# Designing a nanobody against a mycobacterial porin

A phenylalanine sat in a loop of the target, a porin from Mycobacterium, offering its aromatic ring beside a set of strands with both greasy and polar side chains. That surface was the site for a nanobody binder.

Target sequence: MKMIGRAAIWAAAVTVGLAATSGVRASAEDYLYVHTESARTRCSIGTHDVLCVSQTLELPVGFGNNAAEVDDTGKLQYLGVGMVGDPDRDIVLHYGQTYHLQGWTVLPTDHGTRFTNDRTGHGMFVSVHGIYSF

Starting nanobody: QVQLQESGGGLVQAGGSLRLSCAGSGRTLSDYSMAWFRQAPGKEREFVSSITSGSHRTVYRDSVKGRFTIARDNAANAVYLQMNSLKPEDTAVYYCAAIDNEDKEVYWGQGTQVTVSS

Folding the sequences together gives this model.
Amino acid sequence: MKMIGRAAIWAAAVTVGLAATSGVRASAEDYLYVHTESARTRCSIGTHDVLCVSQTLELPVGFGNNAAEVDDTGKLQYLGVGMVGDPDRDIVLHYGQTYHLQGWTVLPTDHGTRFTNDRTGHGMFVSVHGIYSF
Amino acid sequence: QVQLQESGGGLVQAGGSLRLSCAGSGRTLSDYSMAWFRQAPGKEREFVSSITSGSHRTVYRDSVKGRFTIARDNAANAVYLQMNSLKPEDTAVYYCAAIDNEDKEVYWGQGTQVTVSS
Repeated sequence: MKMIGRAAIWAAAVTVGLAATSGVRASAEDYLYVHTESARTRCSIGTHDVLCVSQTLELPVGFGNNAAEVDDTGKLQYLGVGMVGDPDRDIVLHYGQTYHLQGWTVLPTDHGTRFTNDRTGHGMFVSVHGIYSF
Repeated sequence: QVQLQESGGGLVQAGGSLRLSCAGSGRTLSDYSMAWFRQAPGKEREFVSSITSGSHRTVYRDSVKGRFTIARDNAANAVYLQMNSLKPEDTAVYYCAAIDNEDKEVYWGQGTQVTVSS
């Protein structure tokens, strides 16, 4: 006697739904904060860019003091920002001394401060008369 | 001309979270430096956070560092402000701004109210 039964096979699907840990955006990169001897220019130096606030920079109409940012390709853009750095903790840039900070060569003078990226040769010059990138 | 529309404001208890959105129309926001400002009654408008057009650099007001995160979504043509650990001092109208480096113009949204109760 041949018994062919249909067995209902219950496959218990154990779904282990572990969401892969999505990359949480890392906290802000480490920045070095500097200001010139006059403290009229304050900057935040990262490995891929430099951002400076100067009371002499004029951003688009409707802003007060402004910032300029240059990246390591020489692209210059302006930002509306507040205070950059901490006057009690900033590195003071003394005129005529060359600094090497975060892969940038920094040369402060009483005519302006030059930031040059050591890898690319691009950078910016920040002065009371304006700013340009190279 | 770029036009900006903020959303996501509201009433929240201290220690709570909100996410503000700034939707762009007329122009792509990827071409602009974007910023959030806020203004409490009787106070001057103050900087909160900004993000570069390449999304390379973010900048925060010291009082919001570690609590607020600015992010850009070019596909949605939007910028966001994630606000965590909210304090009563964060109560303000929040404004989105777009900075056109070529025209030296700033374009403002209409603002969204954030109220943080004790």

All structures and binding outcomes here were estimated by computation, and none was measured. Numbering runs sequentially along each chain, without an antibody scheme.

In the starting model, the phenylalanine, target F63, was surrounded by binder framework residues F37 and W108 and CDR3 residues I99 and V106. Each mutant was built from the best design so far, called the working design, and compared with it.

1. The predicted effect of D100G and V106S, both in CDR3, was neutral. Serine gave up the valine's packing against target P60 and F63, while glycine only grazed target Y78. Binder N101 lost its hydrogen bond to Y78, but binder E102 gained one and I99 reached target V61, which may have compensated. The changes were not kept.

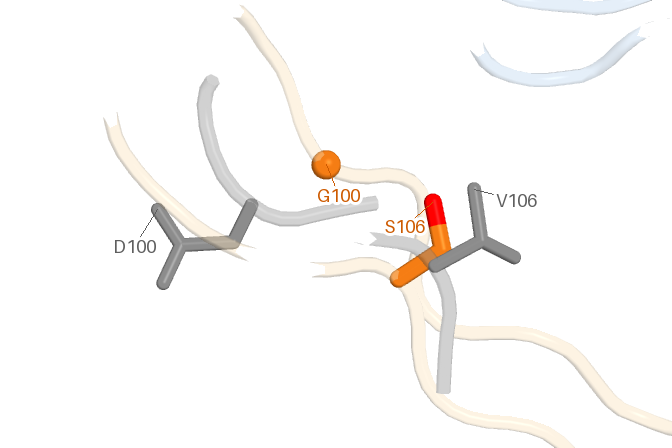
V106S and D100G, with the old binder laid onto the new pose, old side chains in gray and new in orange; target residues, blue in close-ups, are too distant to appear here. Each close-up shows one of several predicted models, with close polar atoms joined by dashes; a bond that most other predictions lack is treated as absent in the text.

2. The mutant with T58S in CDR2 and I99R, N101D and E105R in CDR3 was predicted to bind far worse and was dropped. No reliable pose emerged. Binder I99 had rested against target F63 and L79, and N101 had hydrogen-bonded to the target's Y78 backbone, so new charges there may have been costly to bury. The other two positions had made no steady contact.

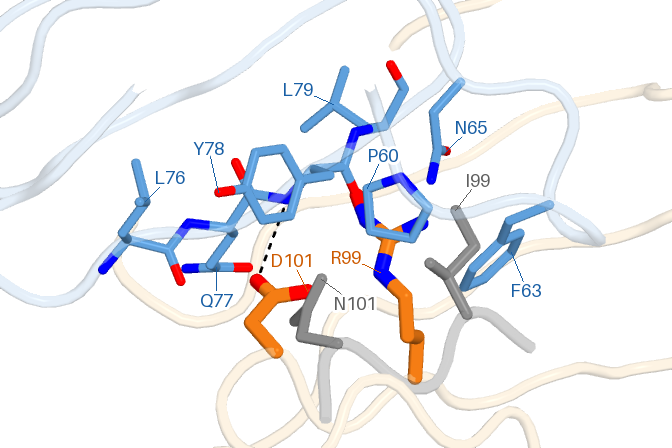
I99R and N101D with target F63, Q77, Y78 and L79.

3. Introducing S33Y in CDR1 and K104M in CDR3 sharply decreased predicted affinity, and neither was kept. Binder S33 had hydrogen-bonded to target Q77 and the Y78 backbone, while K104 had touched target P60. A tyrosine ring may have crowded the strand, but the mutant could not be placed with confidence.

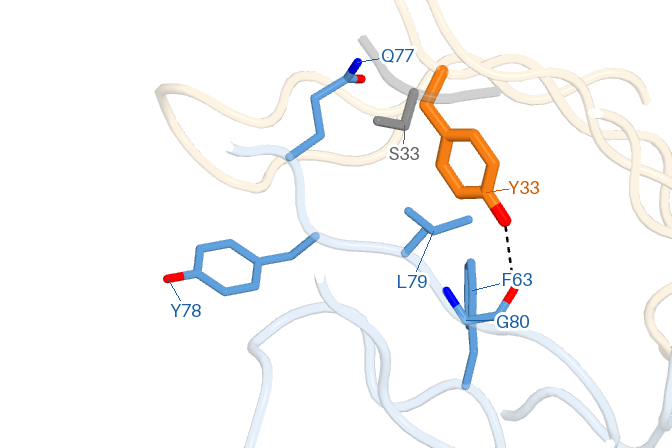
S33Y with target F63 and Q77 through G80.

4. The computed effect of S53N and V59A in CDR2 was a large reduction in binding, so the working design stood. Binder S53 had hydrogen-bonded to target K75 and Q77, and V59 had leaned on target V81. Asparagine may have upset those bonds and alanine offered less packing surface, though there was no trustworthy pose to check.

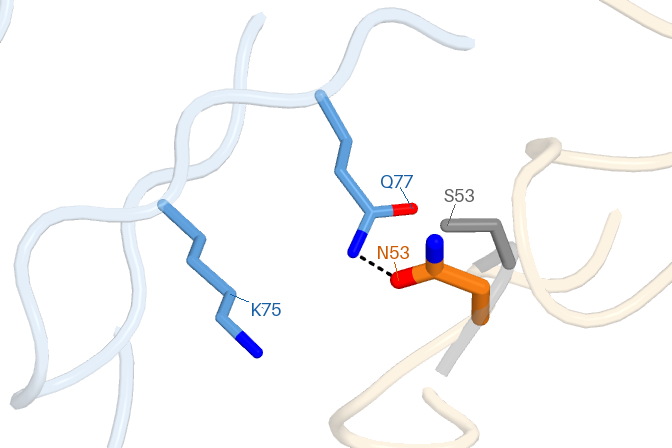
S53N with target K75 and Q77.

5. The mutant carrying T52Y in CDR2 and N101F in CDR3 was modelled as a far worse binder and set aside. Its position on the target was uncertain. Binder T52 had packed against target L79, where a ring might not fit, and phenylalanine lacks the amide that suited N101 to the target's Y78 backbone.

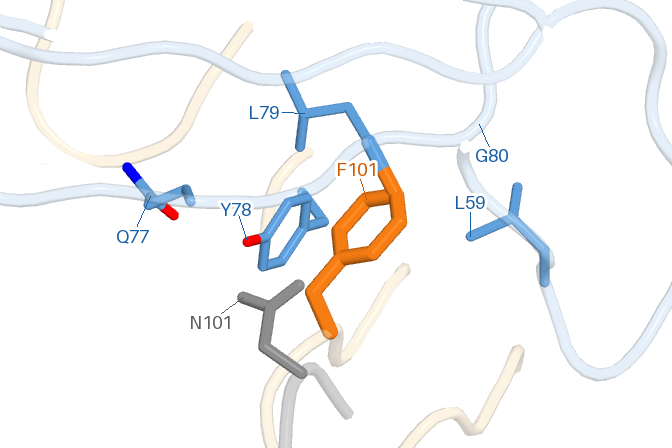
N101F with target L59 and Q77 through G80.

6. Introducing S33L in CDR1 and E105V in CDR3 greatly lowered expected affinity, and the pair was discarded. Leucine removed the hydroxyl facing target Q77 and Y78, while binder E105 had had no steady partner. Without a dependable pose, the contacts could not show which change mattered.

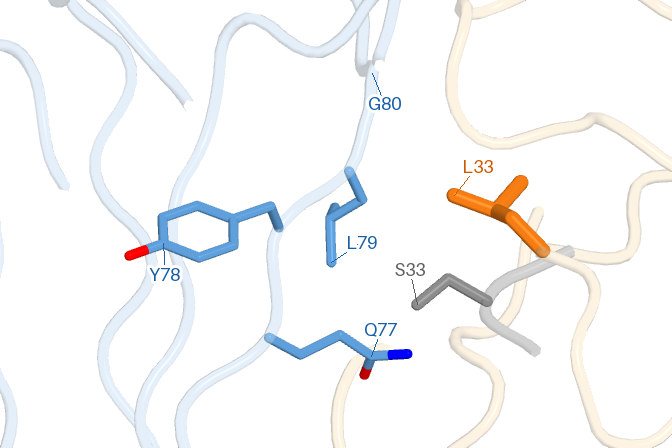
S33L with target Q77 through G80.

7. The predicted effect of S33L in CDR1 with V59I in CDR2 was an improvement, and this became the working design. Binder I59 reached target L79 as well as V81, whereas L33 only brushed the strand that serine had bonded to. The pose shifted: binder D31 gained a backbone hydrogen bond to target K75 and binder S55 met target D49, while F47 and I99 lost some packing. The longer side chain at 59 may have helped, and S33L alone evidently did not account for the previous result.

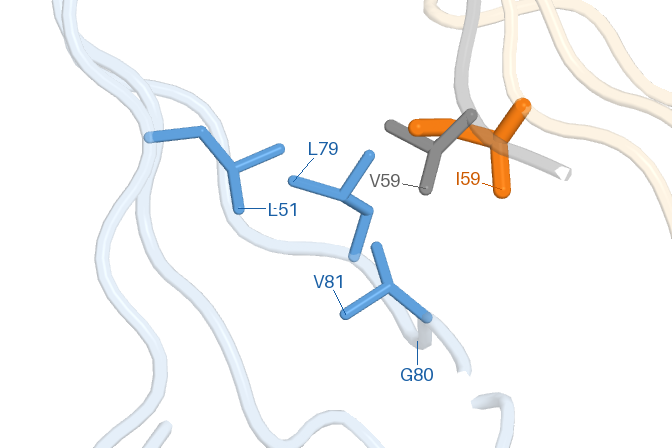
V59I with target L51, L79, G80 and V81.

8. The CDR2 mutant with G54H and R57W was predicted to bind far worse and was not kept. Binder R57 had formed a salt bridge with target D49, hydrogen-bonded to S44 and packed against Y31 and L51. Tryptophan could not supply the charge, and histidine added bulk near target D71. Either might explain why no convincing pose was found.

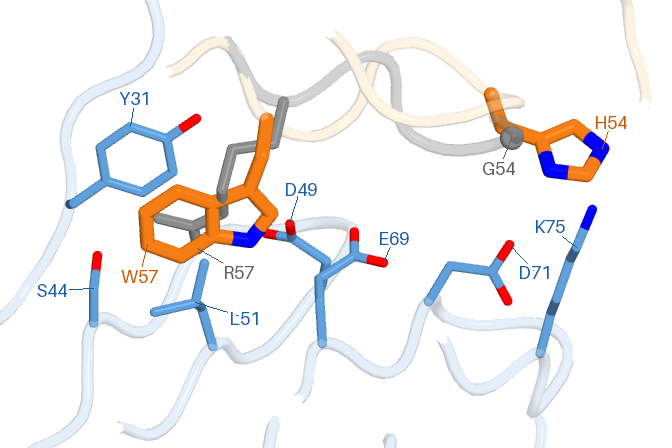
R57W and G54H laid onto the earlier design's pose, with target Y31, S44, D49, L51 and D71.

9. Introducing S55N and R57K into CDR2 cut predicted affinity steeply, leaving the working design in place. Binder S55 had touched target D49 and hydrogen-bonded to E69. Lysine kept the charge at 57 but lacked arginine's flat, branched tip, which may be needed to engage target S44 and D49 together. The modelled pose was too uncertain to tell.

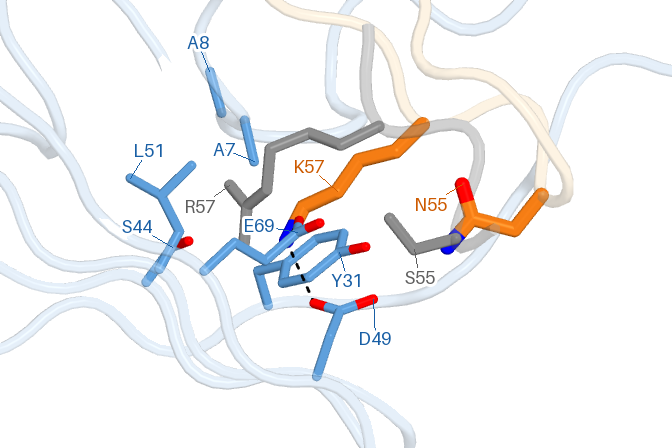
R57K and S55N with target Y31, S44, D49, L51 and E69.

10. The computed effect of L33S, S55G, I99L and N101Q, spread over all three CDRs, was an improvement, and all four were carried forward. The restored S33 bonded to the target's Y78 backbone, and Q101 kept the asparagine's contacts. Binder L99 nestled against target F63, Y78 and L79, where isoleucine had no longer made steady contact. As the pose shifted, binder F47 settled on target G80, V81 and G82. This packing plausibly outweighed the loss of the contacts at binder position 55 and the hydrogen bonds to target K75.

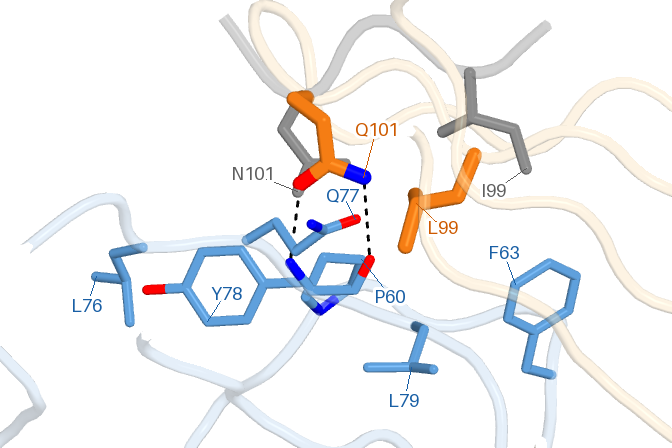
N101Q and I99L with target F63, Q77, Y78 and L79.

11. The mutant with T52V and R57V in CDR2 and A98V and K104R in CDR3 had far worse predicted binding and was dropped. It found no reliable pose. Valine at 57 had neither the charge to pair with target D49 nor a polar group for S44, a likely cost. But binder T52 had also touched target E69 and Q77, K104 had touched P60 and Y78, and A98 had skimmed F63, so the cause was not isolated.

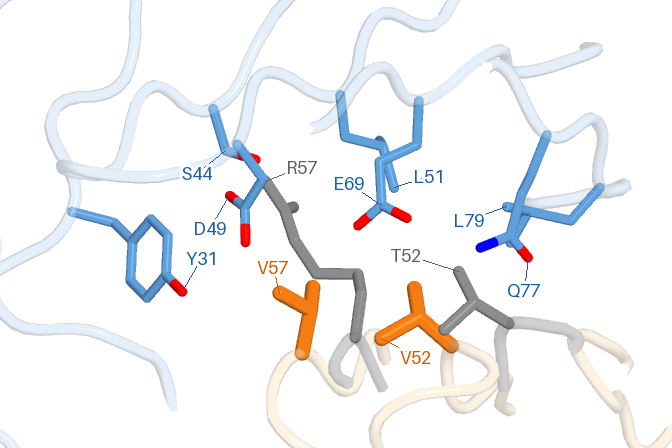
R57V and T52V with target S44, D49, E69, Q77 and L79.

12. Introducing S53I and I59V into CDR2 increased predicted affinity, giving a new working design. Binder I53 kept its backbone hydrogen bond to target Q77 and traded the serine's side-chain bond for packing on that residue. V59 held on to target V81 but let go of L51. Covering Q77 may have been the gain, although the changes were not tested separately.

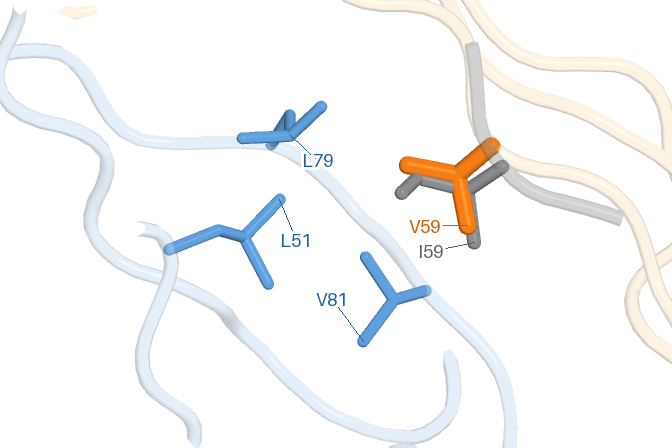
I59V with target L51, L79 and V81.

13. The modelled effect of H56T and R57W in CDR2 with A97Y and L99F in CDR3 was a large reduction in binding, and none was retained. The first pair replaced the binder's polar partners for target E69, S44 and D49. The second put rings where smaller residues already met target F63, perhaps overfilling the space. The resulting pose was uncertain.

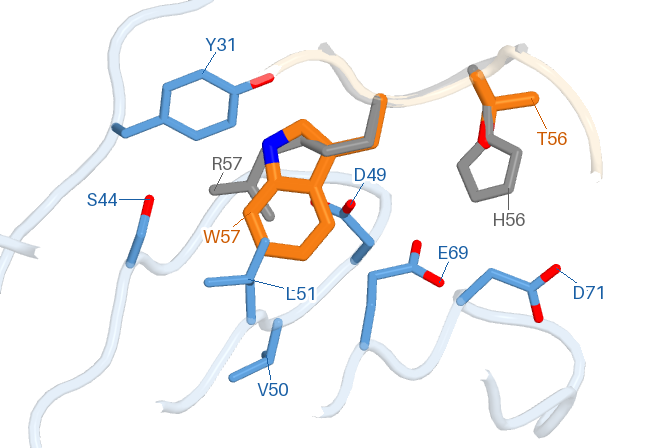
R57W and H56T laid onto the earlier design's pose, with target Y31, S44, D49 and E69.

14. The mutant with T28S in CDR1, T52S and I53S in CDR2 and V106T in CDR3 was predicted to bind far worse and was discarded. Binder S52 kept only glancing contact with target Q77 and L79, S53 swapped packing on Q77 for a hydrogen bond, and H56 lost target E69. Binder T106 came away from target P60 and F63, while position 28 made no steady contact either way. Several lost contacts probably added up.

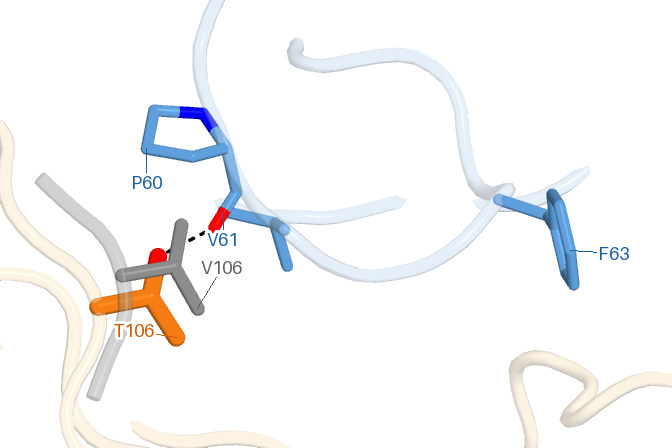
V106T with target P60, V61 and F63.

15. Introducing S33D, R57P, A97I and V106G across the three CDRs greatly decreased expected affinity, so the working design stayed. No pose could be trusted, but proline removed the partner of target D49, and aspartate brought a charge beside target L79. The other changes altered two side chains that had rested on target F63. Any of these could have contributed.

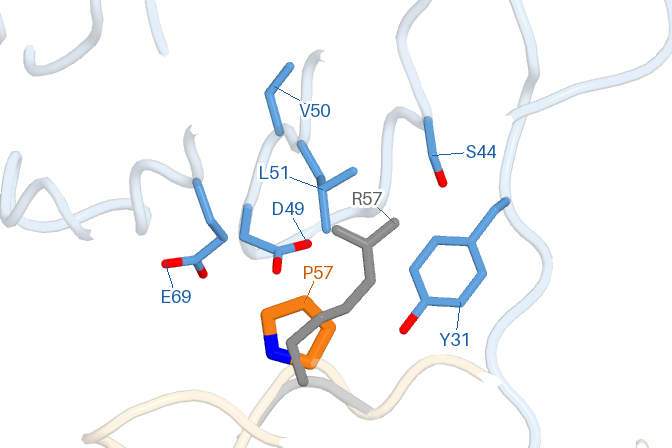
R57P laid onto the earlier design's pose, with target Y31, S44, D49 and L51.

The best design overall was mutant 12: QVQLQESGGGLVQAGGSLRLSCAGSGRTLSDYSMAWFRQAPGKEREFVSSITIGGHRTVYRDSVKGRFTIARDNAANAVYLQMNSLKPEDTAVYYCAALDQEDKEVYWGQGTQVTVSS

It was predicted to bind far better than the start, with a confidently modelled interface. Its net changes were S53I, S55G, I99L and N101Q, since positions 33 and 59 had returned to their original residues.

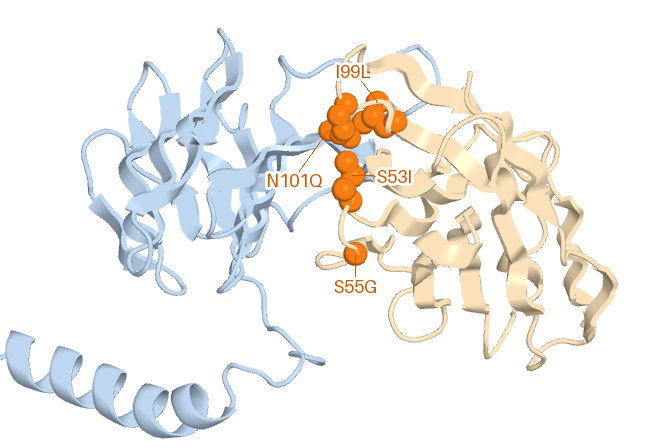
The final complex, with the target pale blue, the binder pale orange and side chains that differ from the start as orange spheres.

For this target, the predictions favor a hydrophobic cradle around F63, built from binder A35, F37, A97, L99, V106 and W108. Along the target stretch from Q77 to G82, they favor packing from binder F47, T52, I53 and a valine or isoleucine at 59, with polar S33 and Q101 bonding to the Y78 backbone. The target's acidic patch appears to suit arginine at binder position 57, facing D49 and S44, and histidine at 56, facing E69.

The predictions argue against replacing binder R57, placing aromatic rings at 33, 52, 97, 99 or 101, or adding charge beside target F63 and L79. Every such mutant was predicted to bind far worse, but each carried several changes, so these cautions remain inferences.